Mutational analysis of a minibinder against a Pedobacter LytTR-type protein

The target is an HTH LytTR-type domain-containing protein from Pedobacter.

Target sequence: MQKIILNNELTLSFEPLGKRVRLVVSTTANELVCRKETIKNLTSFLKLEENHLFKGRLQLNKHGDIIELNIQNKPTALISSKDFEQILNNLQ

Starting binder sequence: NPKISPAAADRAQELFDQSSLPRAIRVARKFGRRHGISEARIERVARKLRRAKSDDYYDVVLEFVIDNGLEEDAFSLFVLQELAREAAQ

All structures and binding outcomes described here are predictions from a modeled interface, not measurements.

The first mutant, Q13M with E72I, is predicted to bind far more weakly than its parent sequence, the starting design. In the parent, Q13 on helix 1 hydrogen-bonds to target R35 and the C34 backbone, while E72 on helix 5 forms salt bridges with target R35 and R57. Hydrophobic replacements cannot supply these interactions, which may explain why the mutant has no reliable placement on the target.

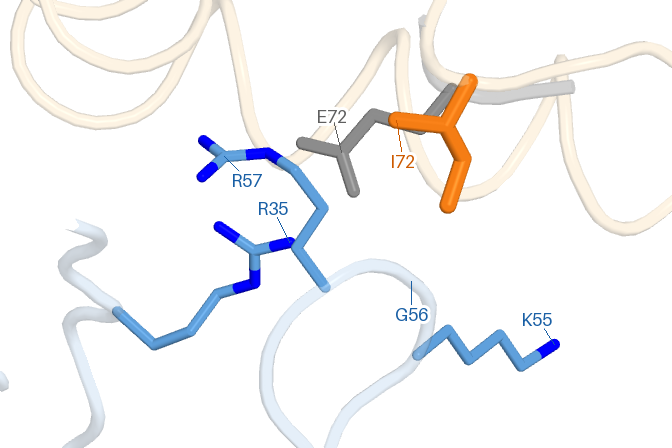
E72I laid onto the parent's pose, with the old side chain in gray, the new one in orange and target R35, K55, G56 and R57 in blue. Here and below, any dashes link polar atoms that lie close in one sampled model; the text goes by what most predictions agree on, which may be fewer bonds.

As a variant of the parent sequence, D10Y with D17E is predicted to be a stronger binder. On helix 1, D10 sits close to the like charge of target E31. Tyrosine removes that charge, extends the packing from target E31 and L32 to V33 and C34, and hydrogen-bonds to target R22. E17 keeps the salt bridge to target K36, and binder A7 gains contact with target N30. Neither mutation can be credited alone, and both are carried forward.

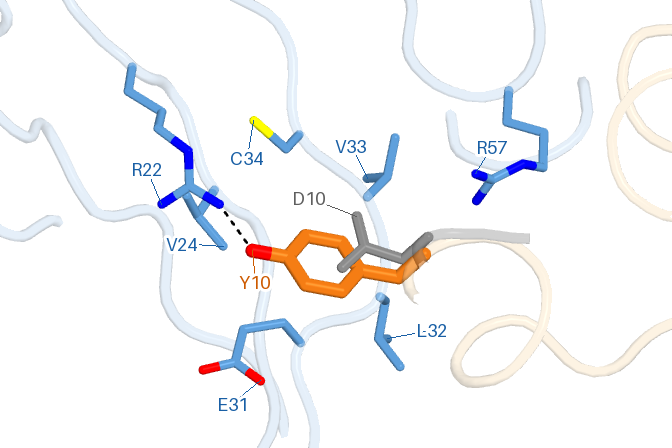
D10Y with target R22, E31, L32, V33 and C34.

When introduced into this binder, P6Y, Q13V and D73H greatly impair predicted binding. In the parent, P6 on helix 1 rests against target L32, Q13 only grazes target residues 34 to 36, and D73 on helix 5 pairs with target R57 and hydrogen-bonds to target Q72. Losing the acid beside R57 may matter, but the mutant's pose is too uncertain to tell.

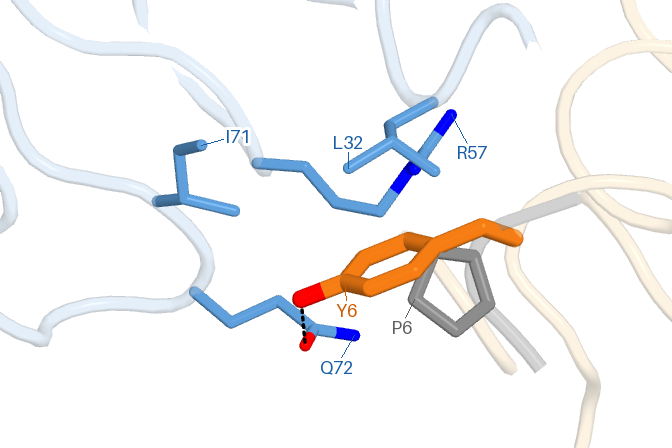
P6Y with target L32, R57, I71 and Q72.

Compared with the parent sequence, the P6F, Y10L and D56W mutant is expected to bind more tightly. F6 reaches beyond target L32 to V33, I71 and Q72, while L10 keeps the tyrosine's packing without its hydrogen bond. On helix 4, W56 trades a salt bridge with target R20 for packing across target R20, K36, E37 and T38. Binder D59 also replaces E72 as the salt-bridge partner of target R35. Broader coverage of the target's strands and loops plausibly outweighs the lost polar contacts, and this mutant becomes the parent sequence.

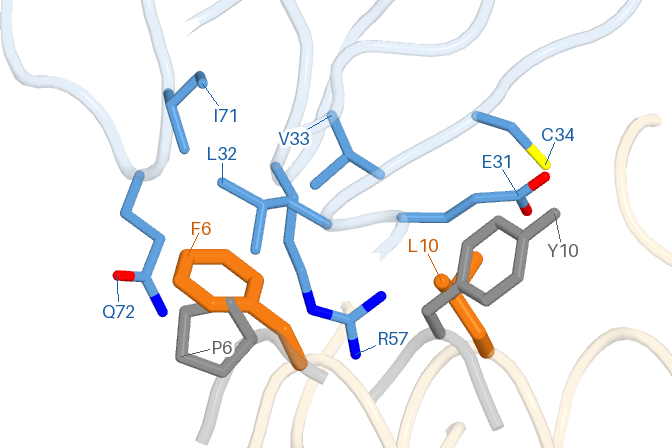
Y10L and P6F with target E31, L32, V33, C34, I71 and Q72.

The mutant carrying D55T, L62I and D67M, all on helix 4, is a weaker binder in the prediction. T55 retains the backbone hydrogen bond to target K36 but reduces the salt bridge with target R20 to a hydrogen bond. I62 largely loses contact with target R35, and M67 lies against target K55 without pairing with its charge. Poorer charge matching and looser packing could each contribute.

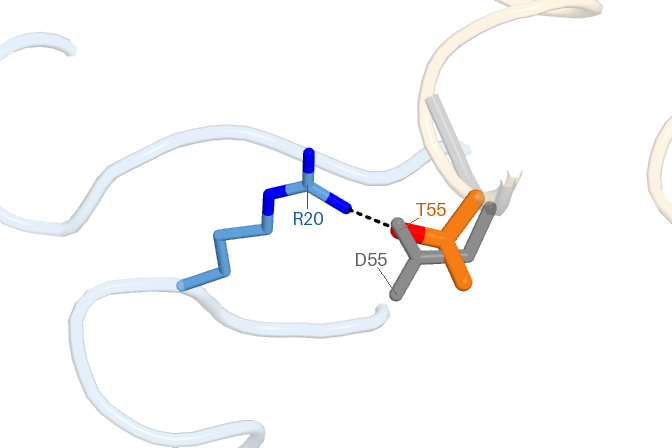
D55T with target R20.

Introducing L10P, I66L and D73L severely impairs modeled binding. No dependable complex emerges, so the new contacts are unknown. Proline may distort helix 1 where L10 covers target residues 31 to 34, and L73 cannot form the aspartate's salt bridge with target R57. The effect of I66L, on helix 4 beside target K55, cannot be separated from these.

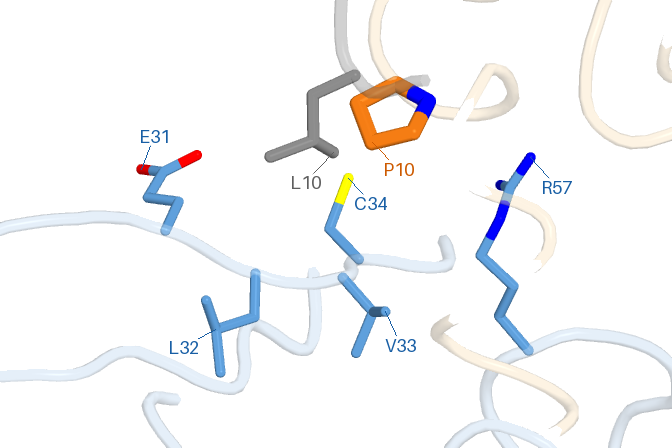
L10P laid onto the parent's pose, with target E31, L32, V33 and C34.

Against the parent sequence, the F6A mutant is predicted to bind far more weakly. Phenylalanine spans target L32, V33, I71 and Q72, whereas alanine reaches only L32. Target R35 also switches its salt bridge from binder D59 back to E72. This single mutation suggests that the largely nonpolar patch needs a large side chain to cover it.

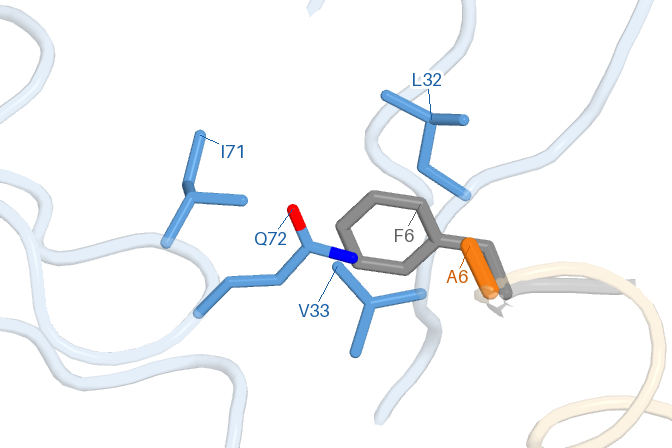
F6A with target L32, V33, I71 and Q72.

As a variant of the parent sequence, E17Y with D59W and I66F is expected to be a much weaker binder. In the parent, E17 pairs with target K36, D59 pairs with target R35 and K36 and hydrogen-bonds to the K36 backbone, and I66 rests on target K55. The mutant cannot be placed with confidence, perhaps because bulky rings replace acids that suit this basic surface.

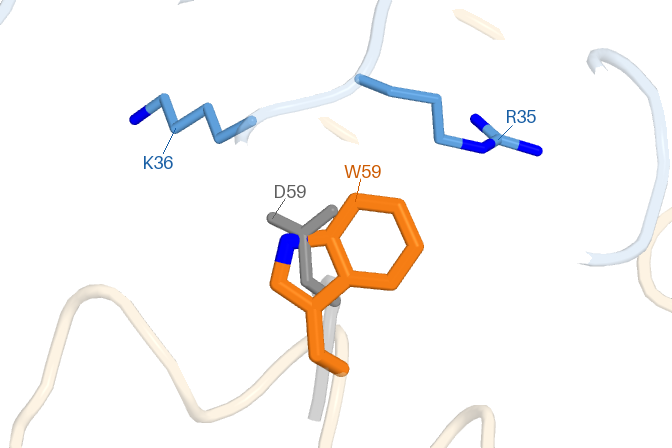
D59W with target R35 and K36.

Together, F6A, L10K and W56D sharply reduce predicted binding. They remove the rings that cover target L32 and I71 from helix 1 and target residues 36 to 38 from helix 4, and they put a charge where leucine lies along target residues 31 to 34. Lost hydrophobic packing is a likely cause, although there is no trustworthy pose to confirm it.

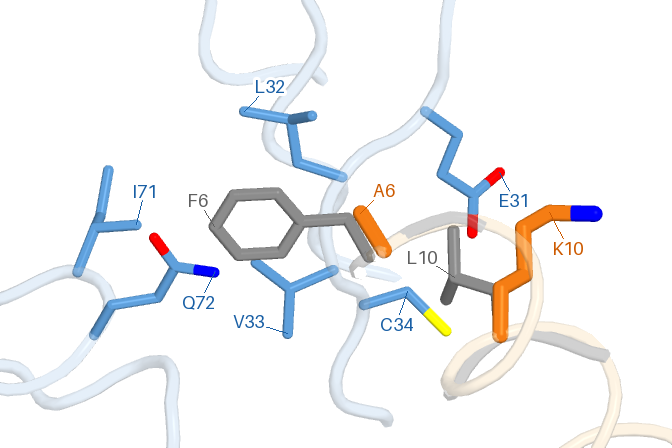
F6A and L10K with target E31, L32, V33, C34, I71 and Q72.

Relative to the parent sequence, the W56D and I66L mutant is computed to bind more weakly. D56 recovers the salt bridge with target R20 but gives up the tryptophan's broad packing, and binder D59 loses its salt bridge to target K36. L66 still contacts target K55, which points to position 56 as the likelier cause.

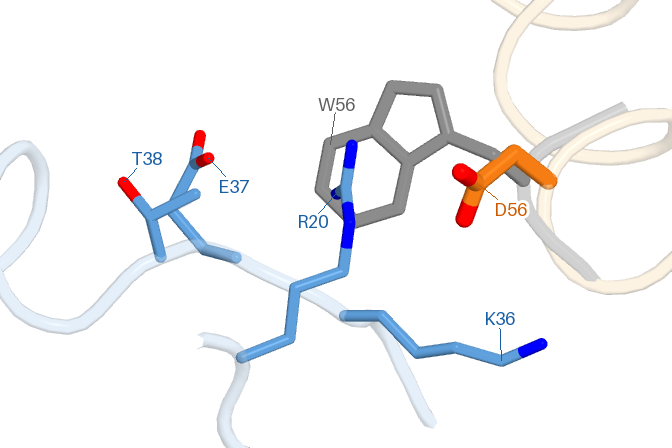
W56D with target R20, K36, E37 and T38.

The Y58E and E72D mutant is predicted to be a far weaker binder than the parent sequence. Position 58 on helix 4 only brushes target R57 before and after, and D72 keeps the glutamate's interactions with target G56 and R57, including the salt bridge. The contacts do not explain this loss.

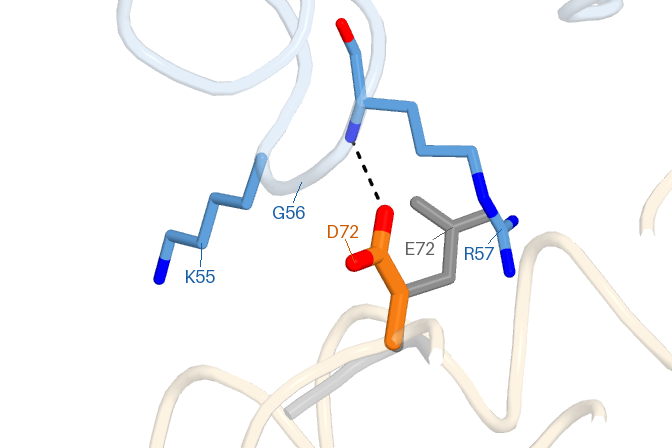
E72D with target K55, G56 and R57.

When introduced together, F6A and E17D impair predicted binding. A6 again touches only target L32. D17 preserves the salt bridge to target K36, but binder W56 no longer lies against that lysine, and binder D59 loses its salt bridges as E72 regains target R35. Reduced packing probably contributes, though the contacts do not show why the loss is milder than with F6A alone.

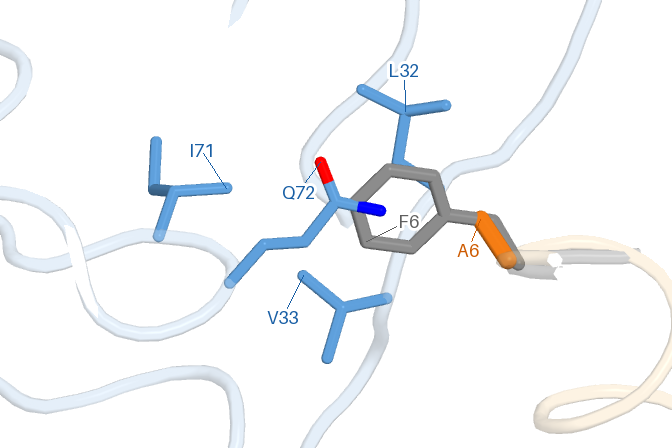
F6A with target L32, V33, I71 and Q72.

The I66L mutant and the parent sequence are predicted to bind about equally. Leucine keeps the packing against target K55 and adds target G56 without evident benefit, so I66 is retained. This tolerance suggests that the earlier losses involving I66L arise mainly from its companions, W56D in one case and L10P with D73L in the other.

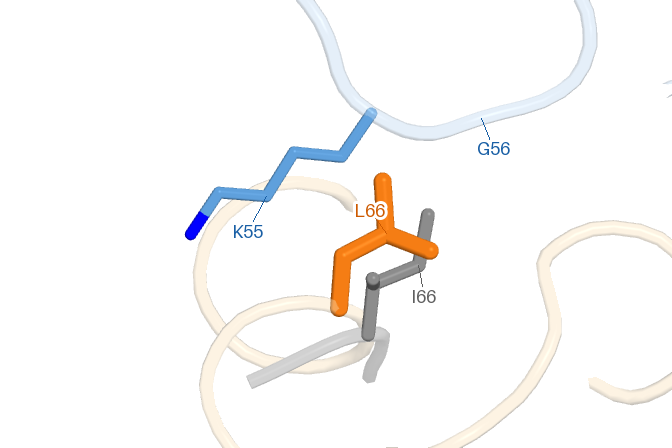
I66L with target K55 and G56.

As a variant of the parent sequence, D59W is a far weaker binder in the model. The aspartate's salt bridges to target R35 and K36 and its hydrogen bond to the K36 backbone disappear, and tryptophan finds no stable contact in return. Binder D55 and W56 also lose their hold on target K36, suggesting that the ring disturbs the fit of helix 4. New salt bridges from E63 to target K55 and from E72 to target R35 do not compensate.

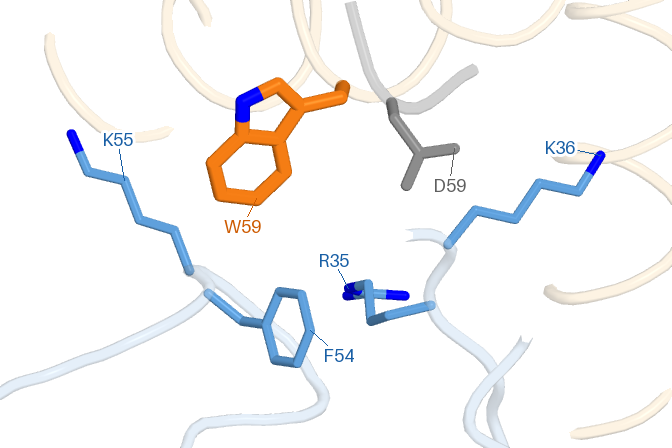
D59W with target R35, K36, F54 and K55.

When introduced into this binder, D59Q greatly improves predicted binding. Glutamine gives up the salt bridges but lies against target R35 and K36 and keeps the hydrogen bond to the K36 backbone. Binder Q13 gains a hydrogen bond to target R35 and E63 gains packing and a salt bridge with target K55, although F6 loses target V33. Taken with D59W, this suggests that fit and backbone hydrogen bonding matter more here than charge. D59Q joins the parent sequence.

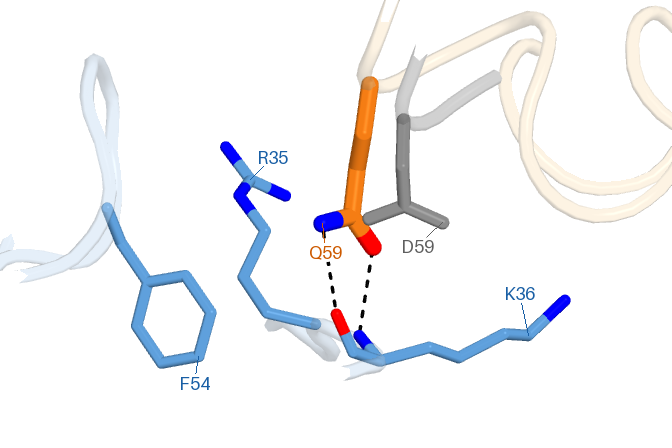
D59Q with target R35, K36 and F54.

Compared with this parent sequence, the I4Q and I66W mutant is expected to bind more weakly. I4, in a loop, has marginal contact with target R57, and Q4 has no persistent partner. W66 covers target K55 and G56, and binder S5 gains a hydrogen bond to target R57, but Q13 loses its bond to target R35 and W56 loses target T38. The larger ring may shift the binder, although neither mutation is tested alone.

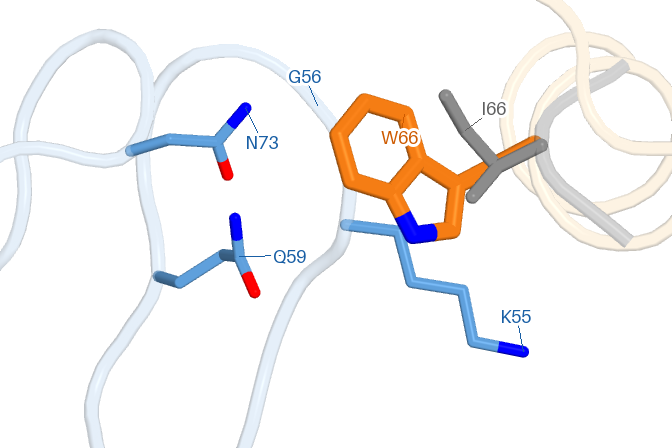
I66W with target residues K55, G56, Q59 and N73.

The best design overall is the D59Q mutant, which is predicted to bind far more strongly than the starting design through a confidently modeled interface. It differs from the start by P6F, D10L, D17E, D56W and D59Q.

Final binder sequence: NPKISFAAALRAQELFEQSSLPRAIRVARKFGRRHGISEARIERVARKLRRAKSDWYYQVVLEFVIDNGLEEDAFSLFVLQELAREAAQ

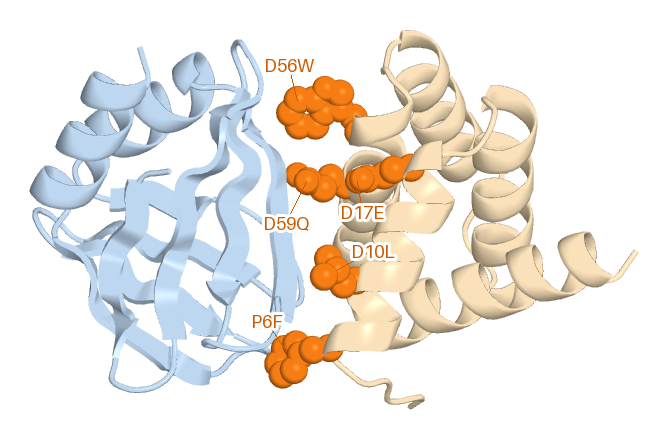
The final complex, with the target in pale blue, the binder in pale orange and the side chains that differ from the start as orange spheres.

The predictions favor a binder that combines broad packing with a close polar fit along the target strand containing R35 and K36. The clearest preferences are a large hydrophobic side chain such as phenylalanine at binder position 6, against target L32 and I71, and glutamine at position 59, hydrogen-bonded to the target K36 backbone. Tryptophan at position 56, across target R20 and residues 36 to 38, also appears favorable. Leucine or tyrosine at position 10 avoids placing that residue's original negative charge beside target E31, though both occur only with other mutations. At position 66, isoleucine and leucine serve about equally.

Around these positions, the favored design keeps Q13 hydrogen-bonded to target R35 and matches the target's basic residues with acids: binder E17 with target K36, D55 with target R20, E63 and D67 with target K55, E72 with target R35, and D73 with target R57. The predictions disfavor alanine at position 6 and tryptophan at position 59. On the less direct evidence of combined mutations, they also argue against proline at position 10, a return to aspartate at position 56, aromatic residues at position 66, the pairing of Y58E with E72D, and replacing the surrounding acids with uncharged side chains.